The surface this binder covers is a run of target helices, mostly from the second half of the chain. Its middle is greasy, lined with Phe, Leu, Ile and Val side chains. Charged residues surround that strip: Glu is common at one end, while Lys and Arg gather at the other. A good partner has to bury the grease and also answer the charges.

The target is a Cro/C1-type helix-turn-helix domain-containing protein, possibly one domain of a longer chain. The binder is a minibinder of 73 residues folded into three helices. Every structure and every change in binding described here is a computer prediction; none has been measured.

Target sequence: MFAQNIKKLRKQYGYTQTQMAEKLGVAKTTYASYEQDRRTPDTNIQNKIADLFETSLDALHGREKLNEVEVESLFFNHIEGLNELPKEEQDRIIQNLLEQGAFLVERSKRNNI
Starting binder sequence: SPSEERKRRVREFAKEFWRLLQEAGASPEDARELTRLAIVIFAILDKRGEEPSEELENFIRQIVEMFKEAANQ

The two are predicted to dock like this:
């Protein structure tokens, strides 16, 4: 999970393994072993990776859960009023969001090559 | 209340979608962004009393499968 997640994030940020190694203060071969799940970085390096990608250790280890307060805030502040729009406008919003989602998937897919 | 019940359905959808994306290997950032989009779509359809369209379900399934394939490489 961790090795897989840092590889995906590195590709999303457009960094090479060499650039990651340089940013973390480790040899390239050491960084490559992290992505191959052959070596586990110590806590200090894990924290640097989390900071670099603006995420948490829990997220890197696949333990992050969606915050219920965040969901309720999104619902109250952004969603509840949308149903007051004409149905045609609601349908247009849905279509635009589906297109945005497809774009995000394609972009993420490119970063994983 | 009806509003509270709707919030529960949206919350449960969001948690399940988030979980599926994380299990499929999506980055935390991708999972967050995609979940936000899916929440809005689901909430609009749920309020109108419409079942999620086949297109939305296929889109969600396609996203999950794409991330699963990326994780297996």

In the starting model, binder helices 1 and 2 do most of the work. Val10 on helix 1 lies against the target's Phe75, and Ile41 and Ile44 on helix 2 reach the target's Ile94. Around them, binder Lys15 pairs with the target's Glu68 and binder Arg48 with the target's Asp91. Helix 3 adds Phe59, near the target's Leu98 and Gly101.

Each mutant below is built from the best design so far, called the incumbent, and is compared with it. A mutant predicted to do better becomes the new incumbent.

### Mutant 1: K7L

Lys7 sits on binder helix 1, where its side chain lies along the target's Phe75 and Phe76. The mutation replaces it with Leu.

Mutant: K7L; predicted classification: affinity-enhancing, by a large margin. It becomes the incumbent.

Leu7 keeps both Phe contacts and adds one with the target's Glu72. The likely reason is that an uncharged, greasy side chain suits a pair of aromatic rings better than a charged one does.

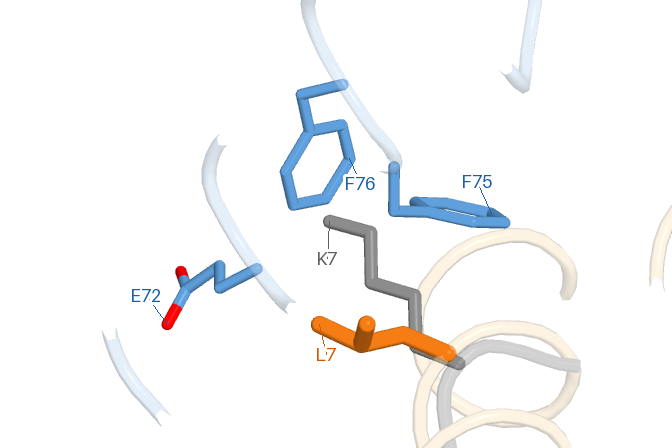
K7L seen close up, with the old Lys in gray, the new Leu in orange and the target's Glu72, Phe75 and Phe76 in blue. These views use one predicted model apiece and draw its polar contacts as dashes; the text counts only contacts that most of the models share.

### Mutant 2: R6K + L7I + V40F + I63V

On helix 1, Arg6 touches the target's Phe75 and hydrogen-bonds to Asn83, while Leu7 covers Glu72, Phe75 and Phe76. Val40 on helix 2 nestles against the target's Ile79 and Leu97, and Ile63 on helix 3 meets Val105.

Swap in R6K + L7I + V40F + I63V and the binder ends up, by prediction, a much weaker one. The incumbent stays.

The model cannot settle on a reliable way to dock this mutant, so there are no new contacts to read. Three of the changes are modest in size; V40F puts a much larger side chain in a packed spot, which may be the trouble, but the four are not separated.

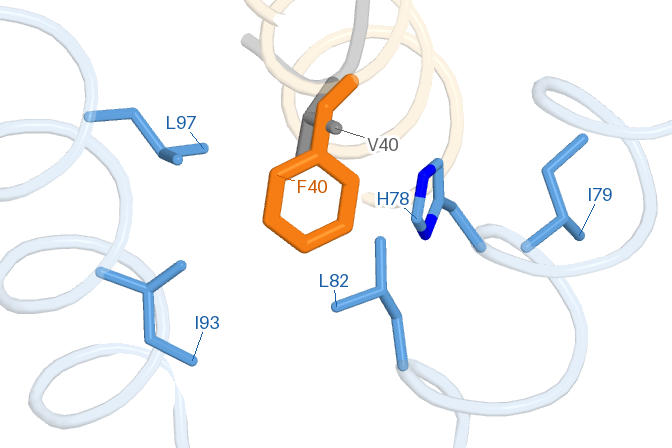
V40F seen close up, with the target's His78, Ile79, Leu82, Ile93 and Leu97.

### Mutant 3: R6E + R11Y + K15A + A26M

Three mutations fall on helix 1. Arg6 contacts the target's Phe75 and Asn83, Arg11 lightly grazes Glu68 and Val71, and Lys15 forms a salt bridge with Glu68. The fourth, at Ala26 in the following loop, starts from a residue with no lasting target contact.

If R6E + R11Y + K15A + A26M is applied to the binder, predicted binding will go down. The incumbent is kept.

Tyr11 gains firmer contact with the target's Glu68 and Val71, but Glu6 only brushes Phe75, and Ala15 has no charge to offer Glu68. Since this end of the target is rich in Glu, losing positive charge from the binder is a plausible cause.

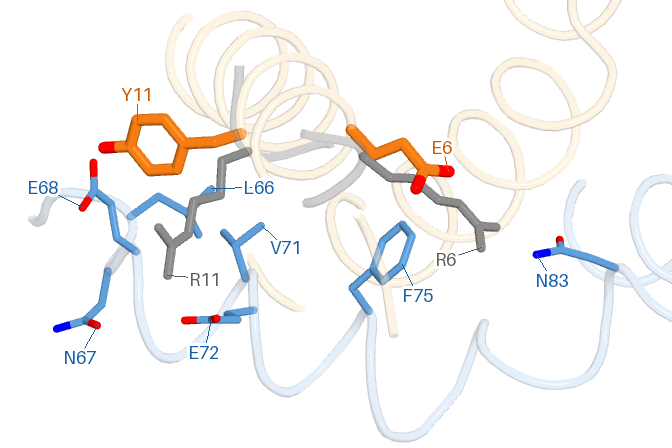
R6E and R11Y seen close up, with the target's Leu66, Asn67, Glu68, Val71, Glu72, Phe75 and Asn83.

### Mutant 4: D30E + L34F + L37I + A43G

All four positions are on helix 2. Asp30 pairs with the target's Arg107 and hydrogen-bonds to Ser108. Leu34 rests on Gly101 and Leu104, Leu37 on Gln100, and Ala43 makes only slight contact with Ile79 and Asn83.

The D30E + L34F + L37I + A43G variant is predicted to engage the target more strongly than the incumbent does. All four mutations are carried forward.

Glu30 now pairs with the target's Lys8 and keeps Ser108. Phe34 covers Leu104 and Val105, Ile37 adds Leu97, and Gly43 touches what Ala43 did. The broader greasy face of Phe34 may contribute, though the credit cannot be divided among the four.

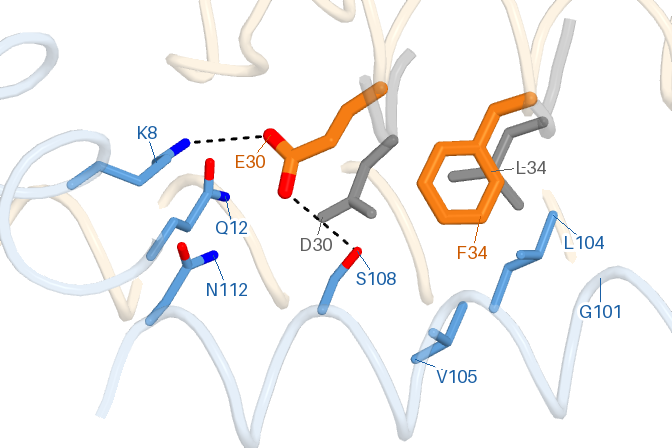
D30E and L34F seen close up, with the target's Lys8, Gln12, Gly101, Leu104, Val105, Ser108 and Asn112.

### Mutant 5: A14V + L45V

Ala14 on helix 1 leans on the target's Val71. Leu45 on helix 2 presses against the target's Ile94.

It is the A14V + L45V variant whose predicted binding is assessed here, and that binding is weaker than the incumbent's. Neither mutation is kept.

Val14 still meets Val71, but Val45 has only a faint contact with Ile94. Elsewhere, binder Arg11 loses its salt bridge with the target's Glu68. Val is shorter than Leu, which may explain the thinner contact at position 45; the pair is not separated.

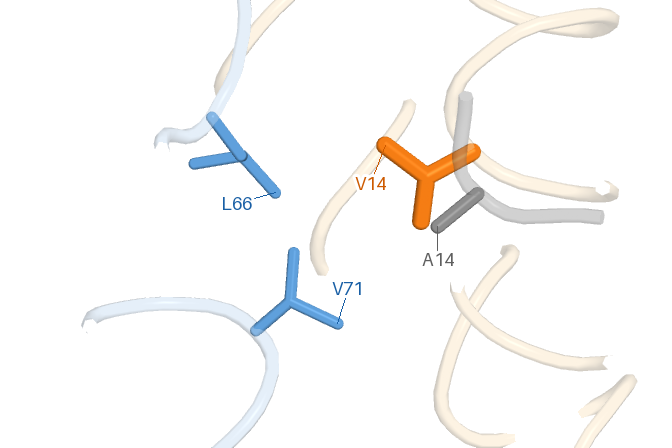
A14V seen close up, with the target's Leu66 and Val71.

### Mutant 6: V40W + G43R

Both positions are on helix 2. Val40 sits among the target's Leu74, Ile79 and Leu97, and Gly43 lightly touches Ile79 and Asn83.

Predicted affinity for the target following V40W + G43R, with the incumbent as reference, decreases sharply. The incumbent is unchanged.

Once again the model finds no dependable arrangement of the two proteins, so new contacts cannot be described. Both replacements are far larger than the residues they displace, and crowding is a reasonable guess, with no way to say which matters more.

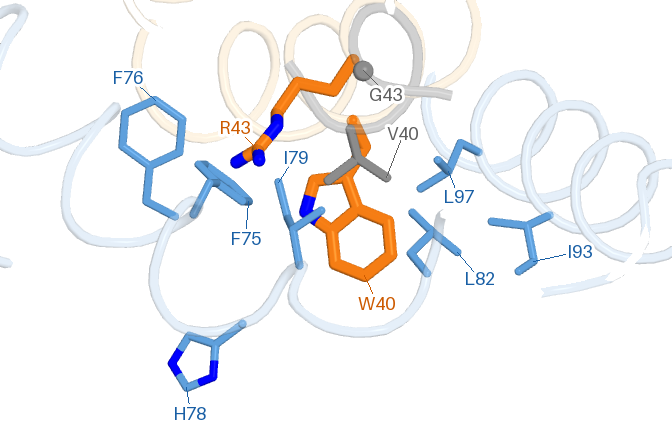
V40W and G43R seen close up, with the target's Phe75, Phe76, His78, Ile79, Leu82, Ile93 and Leu97.

### Mutant 7: S3F

Ser3, near the start of helix 1, hydrogen-bonds to the target's Glu80. The mutation puts a large aromatic ring there.

Mutant: S3F; predicted classification: affinity-reducing. Ser3 stays.

Phe3 gains the target's Phe75 and Phe76 while still touching Glu80, and binder Arg6 picks up a salt bridge with Glu80. Against that, binder Arg11 loses its salt bridge with the target's Glu68. That lost charge pair may outweigh the new greasy contact, which shows that more contact is not automatically better.

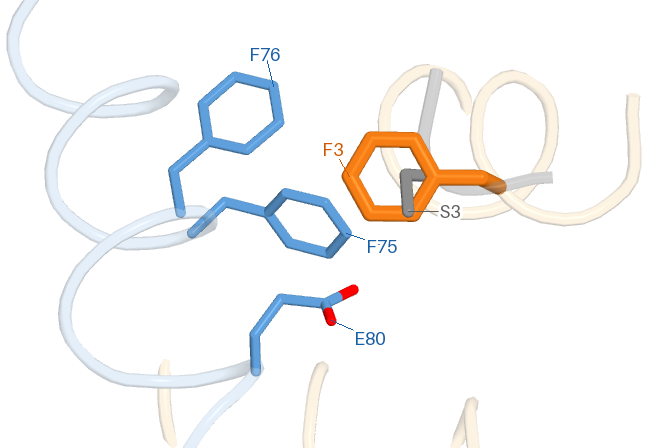
S3F seen close up, with the target's Phe75, Phe76 and Glu80.

### Mutant 8: L7W + P28R

Leu7 on helix 1 covers the target's Glu72, Phe75 and Phe76. Pro28, at the start of helix 2, touches Ala59 and Glu64.

Swap in L7W + P28R and the binder is predicted to end up binding much like the incumbent. With no gain, the incumbent stays.

Trp7 keeps all of Leu7's contacts and adds the target's Val71, and Arg28 forms a salt bridge with Glu64. But binder Arg32 gives up its own bond with Glu64 and turns to Glu70, and Ala14 loses Val71. The new contacts seem largely to replace old ones.

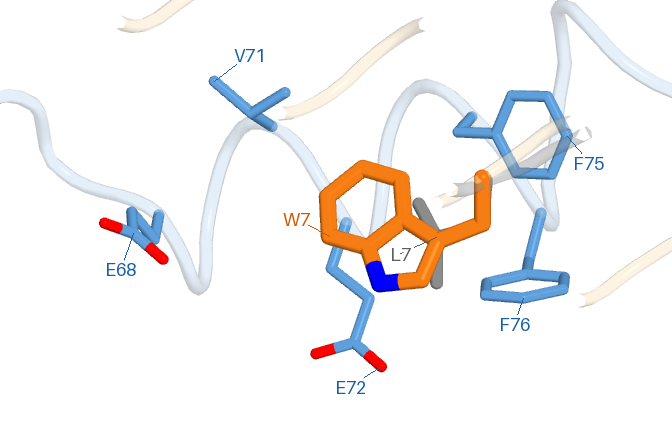
L7W seen close up, with the target's Glu68, Val71, Glu72, Phe75 and Phe76.

### Mutant 9: S27P + I63A

Ser27, in the loop between helices 1 and 2, grazes the target's Lys8. Ile63 on helix 3 has a similarly light contact with Val105.

If S27P + I63A is applied to the binder, predicted binding will go up. Both mutations join the incumbent.

Pro27 lightly touches the target's Lys8 and Asn112, and Ala63 keeps its slight contact with Val105. Nearby, Phe34 reaches Ser108 and Ile37 reaches Leu104. These direct changes are too small to explain the gain; the stiffness of Pro may steady the loop, but that is a guess.

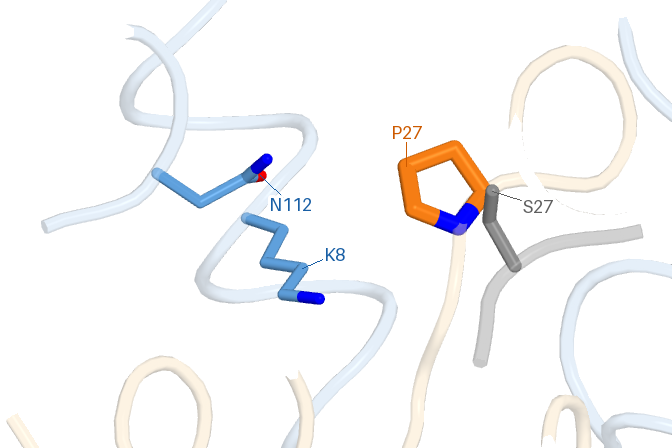
S27P seen close up, with the target's Lys8 and Asn112.

### Mutant 10: R6I + A14L + K47M + A71L

On helix 1, Arg6 touches the target's Phe75 and pairs with Glu80, while Ala14 skims Leu66 and Val71. Lys47 on helix 2 lies against Asn83, and Ala71 on helix 3 slightly touches Gln4.

The R6I + A14L + K47M + A71L variant is predicted to engage the target less strongly than the incumbent does. None of the four is kept.

The larger greasy residues do find partners: Leu14 contacts Leu66 and Val71 firmly, Met47 adds Ile79 and Glu80, and Leu71 settles on Gln4. However, Ile6 cannot pair with Glu80, and binder Lys15 loses its bond with Glu68. Fewer charge pairs is the likeliest cost.

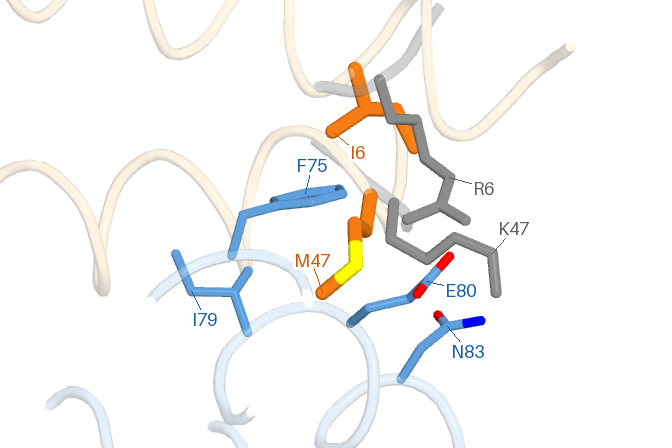
R6I and K47M seen close up, with the target's Phe75, Ile79, Glu80 and Asn83.

### Mutant 11: L7V + E30S + F59N + A70L

Leu7 on helix 1 covers the target's Glu72, Phe75 and Phe76. Glu30 on helix 2 hydrogen-bonds to Ser108 and Asn112. On helix 3, Phe59 lies on Gly101 and Val105, and Ala70 on Asn112.

It is the L7V + E30S + F59N + A70L variant whose predicted binding is assessed here, and that binding is far weaker than the incumbent's. The incumbent stands.

Val7 and Leu70 reach the same residues as before. Ser30 merely grazes Ser108, and Asn59 has just a trace of contact with Leu98. Trading greasy Phe59 for polar Asn is a likely part of the loss, though not a proven one.

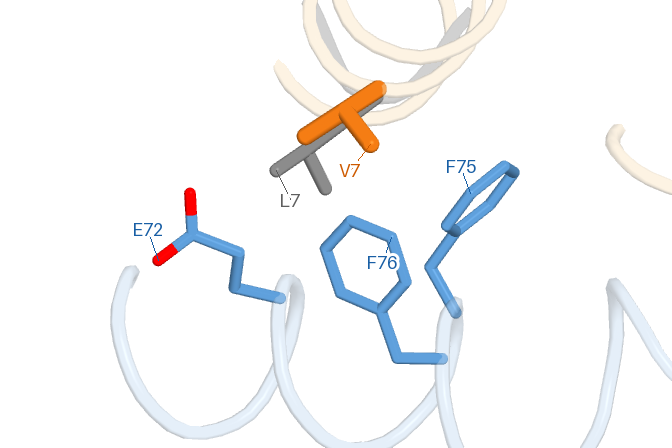
L7V seen close up, with the target's Glu72, Phe75 and Phe76.

### Mutant 12: R36K

Arg36 on helix 2 lies along the target's Leu74. The mutation exchanges one positively charged residue for another.

Predicted affinity for the target following R36K, with the incumbent as reference, is maintained. Arg36 remains in place.

Lys36 still covers Leu74 and also forms a salt bridge with the target's Glu70. Both side chains are long and positive, which fits the level result.

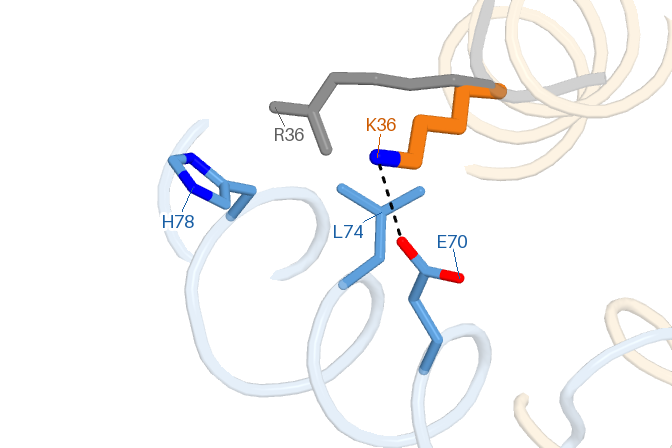
R36K seen close up, with the target's Glu70, Leu74 and His78.

### Mutant 13: W18Q + E30Q + F34T + G43T

Trp18 on helix 1 hydrogen-bonds to the backbone of the target's Glu64 and covers Lys65 and Leu66. On helix 2, Glu30 bonds to Ser108 and Asn112, Phe34 fills a patch of Leu104, Val105 and Ser108, and Gly43 skims Ile79 and Asn83.

Mutant: W18Q + E30Q + F34T + G43T; predicted classification: affinity-reducing, by a large margin. The incumbent holds.

Gln18 finds the backbone of Leu66, and Thr43 touches Phe75 and Ile79. Gln30 and Thr34, however, have no lasting contact with the target. Thr is too small and polar to replace Phe's greasy surface, a probable contributor among four changes.

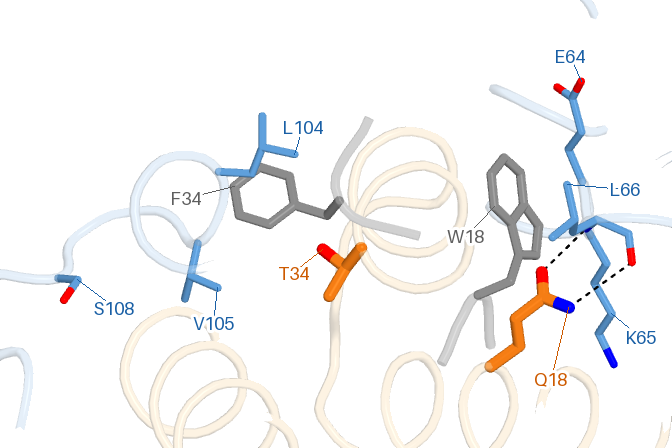
W18Q and F34T seen close up, with the target's Glu64, Lys65, Leu66, Leu104, Val105 and Ser108.

### Mutant 14: E23L + E33D + F59V + A70V

Glu23 on helix 1 has no lasting target contact. Glu33 on helix 2 touches the target's Leu104 and pairs with Arg107. On helix 3, Phe59 covers Gly101 and Val105, and Ala70 touches Asn112.

Swap in E23L + E33D + F59V + A70V and the binder is predicted to end up a much weaker one. The incumbent is retained.

Leu23 gains the target's Asn5 and Leu9, and Val70 moves to Lys109. Asp33 loses Arg107, and Val59 is left with a slight touch on Leu98. Both of those side chains are shorter than the originals, which may be why their contacts shrink.

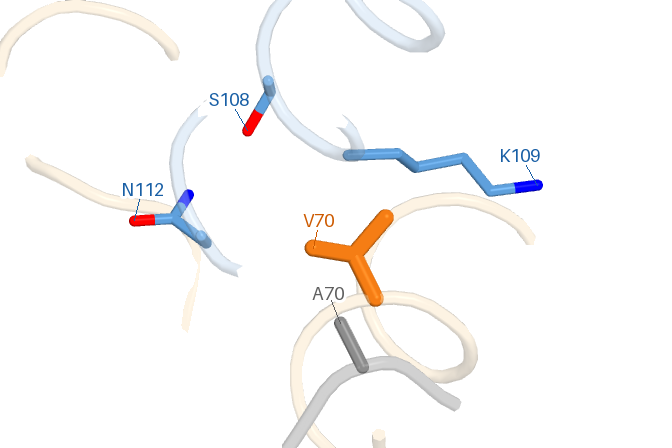
A70V seen close up, with the old binder laid onto the new pose and the target's Ser108, Lys109 and Asn112 shown.

### Mutant 15: A14V + G25R + K47F + E50P

Ala14 on helix 1 skims the target's Leu66 and Val71. In the next loop, the backbone of Gly25 hydrogen-bonds to Lys8. Lys47 on helix 2 rests on Asn83, and Glu50, in the loop after it, just reaches Lys87.

If A14V + G25R + K47F + E50P is applied to the binder, predicted binding will go down steeply. The incumbent stays.

Val14 has firmer contact with Val71, and Phe47 adds Ile79 and Leu82. Arg25 and Pro50 have no lasting target contact, and binder Lys15 loses its salt bridge with Glu68. The lost polar links may outweigh the greasy gains, but which mutation does the damage is unclear.

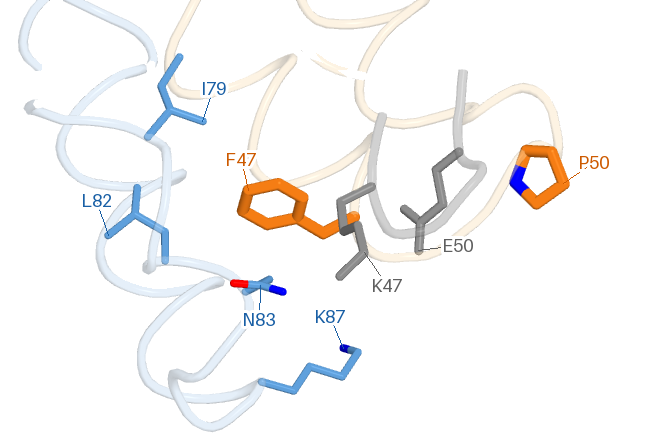
K47F and E50P seen close up, with the target's Ile79, Leu82, Asn83 and Lys87.

### Mutant 16: R36K + V40L

Both positions are on helix 2. Arg36 lies on the target's Leu74, and Val40 sits among Leu74, Ile79 and Leu97.

The R36K + V40L variant is predicted to engage the target about as strongly as the incumbent does. Neither mutation is adopted.

Lys36 keeps Leu74, while Leu40 holds only Leu97. R36K alone also left the prediction level, so V40L appears to add little either way. Val and Leu are both greasy and close in size, which fits.

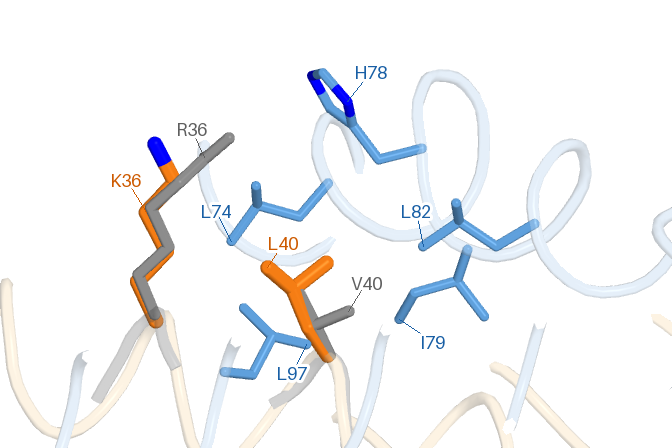
V40L and R36K seen close up, with the target's Leu74, His78, Ile79, Leu82 and Leu97.

### Mutant 17: S3L + E30L + E33Q + A63L

Ser3 on helix 1 hydrogen-bonds to the target's Glu80. On helix 2, Glu30 bonds to Ser108 and Asn112, and Glu33 pairs with Arg107. Ala63 on helix 3 grazes Val105.

It is the S3L + E30L + E33Q + A63L variant whose predicted binding is assessed here, and that binding is weaker than the incumbent's. All four are dropped.

Leu3 covers Phe75, Phe76 and Glu80, Leu30 shifts to Ile113, and Leu63 still only grazes Val105. Gln33 touches Leu104 but, being neutral, cannot form the salt bridge with Arg107. Losing two acids near a basic part of the target may well count against it.

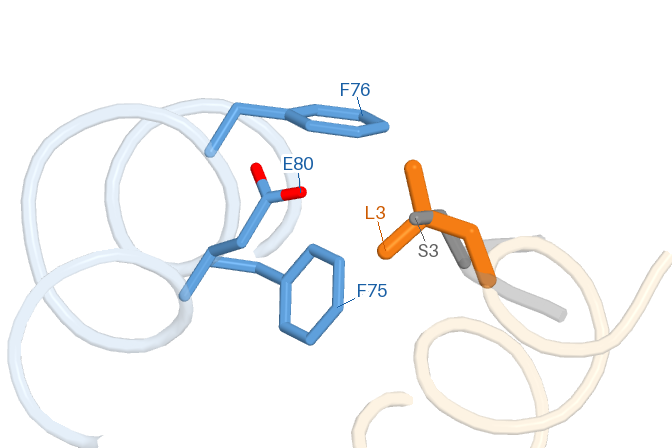
S3L seen close up, with the target's Phe75, Phe76 and Glu80.

### Mutant 18: S3I + G25Y

Ser3 on helix 1 hydrogen-bonds to the target's Glu80, and the backbone of Gly25, in the loop, bonds to Lys8.

Predicted affinity for the target following S3I + G25Y, with the incumbent as reference, is maintained. The incumbent does not change.

Ile3 contacts Phe75, Phe76 and Glu80. Tyr25 keeps the backbone bond to Lys8 and adds Met1 and Gln4. Yet binder Arg6 loses its salt bridge with Glu80, and Glu30 its bond with Asn112. Greasy gains and polar losses may roughly cancel.

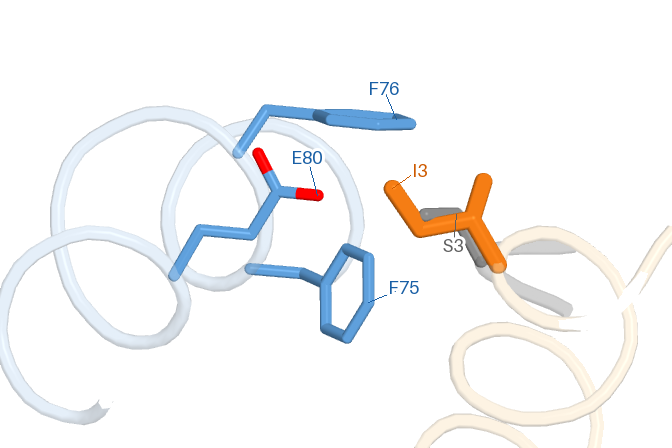
S3I seen close up, with the target's Phe75, Phe76 and Glu80.

### Mutant 19: I37L + L45Y + R48G + L56F

On helix 2, Ile37 covers the target's Leu97, Gln100 and Leu104, and Leu45 lies on Ile94. Arg48 pairs with Asp91 and bonds to Gln90, despite sitting close to the like-charged Lys87. Leu56 on helix 3 slightly touches Leu98.

Mutant: I37L + L45Y + R48G + L56F; predicted classification: affinity-reducing. The incumbent remains.

Leu37 loses Leu104, Tyr45 keeps Ile94, and Phe56 makes fuller contact with Leu98. Gly48 has no side chain with which to reach Asp91 or Gln90, and that is a likely share of the cost.

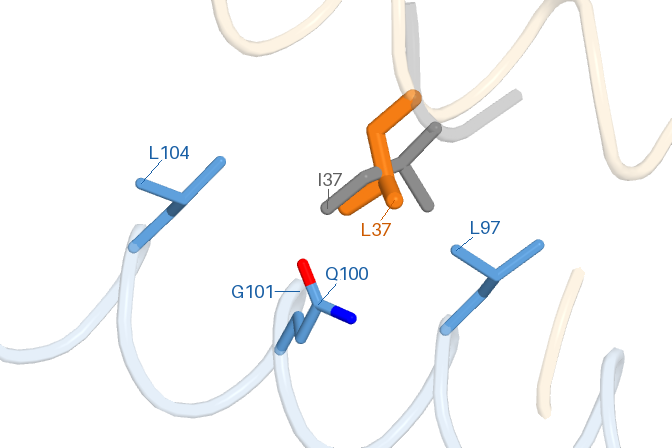
I37L seen close up, with the target's Leu97, Gln100, Gly101 and Leu104.

### The best design

The best design overall is the mutant 9 binder, which carries K7L, S27P, D30E, L34F, L37I, A43G and I63A. It is predicted to bind far more strongly than the starting design, and the model is confident of its interface.

Final binder sequence: SPSEERLRRVREFAKEFWRLLQEAGAPPEEAREFTRIAIVIFGILDKRGEEPSEELENFIRQAVEMFKEAANQ

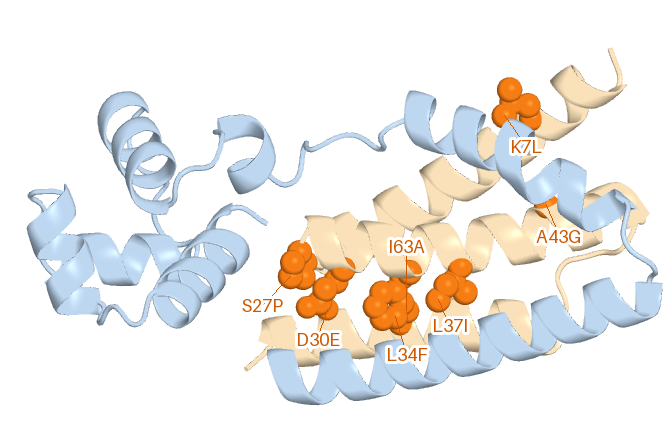
The whole final complex, with the target in pale blue, the binder in pale orange and the side chains that differ from the start as orange spheres.

### What this target wants from a binder

The predictions favor a greasy core. Position 7, facing the target's Phe75 and Phe76, has the clearest evidence: Leu alone brings a large predicted gain over Lys. Trp holds level alongside P28R, while Ile and Val appear only in groups that fall. Position 34 seems to want Phe against Leu104 and Val105, and position 59 seems to want Phe as well, though neither is tested alone. Val or Leu suits position 40; Phe and Trp there appear only in mutants the model cannot dock.

Around that core, the predictions favor charges opposite to the target's. Arg6, Lys15 and Arg48 answer Glu80, Glu68 and Asp91, and position 36 accepts Arg or Lys equally. Glu33 answers Arg107, and Glu30 bonds to Ser108 and Asn112. Mutants that remove these side chains are predicted to weaken, always with other mutations present.

Small residues also have their place. Gly43 and Ala63 both arrive in improving groups, and larger replacements at either position appear only in groups that lose. Ser3 is best left alone: Phe lowers predicted binding by itself, and Ile with G25Y gains nothing.

The main thing to avoid is buying greasy contact at the expense of charge pairs. Several mutants touch more of the target's hydrophobic surface and are still predicted to bind less well.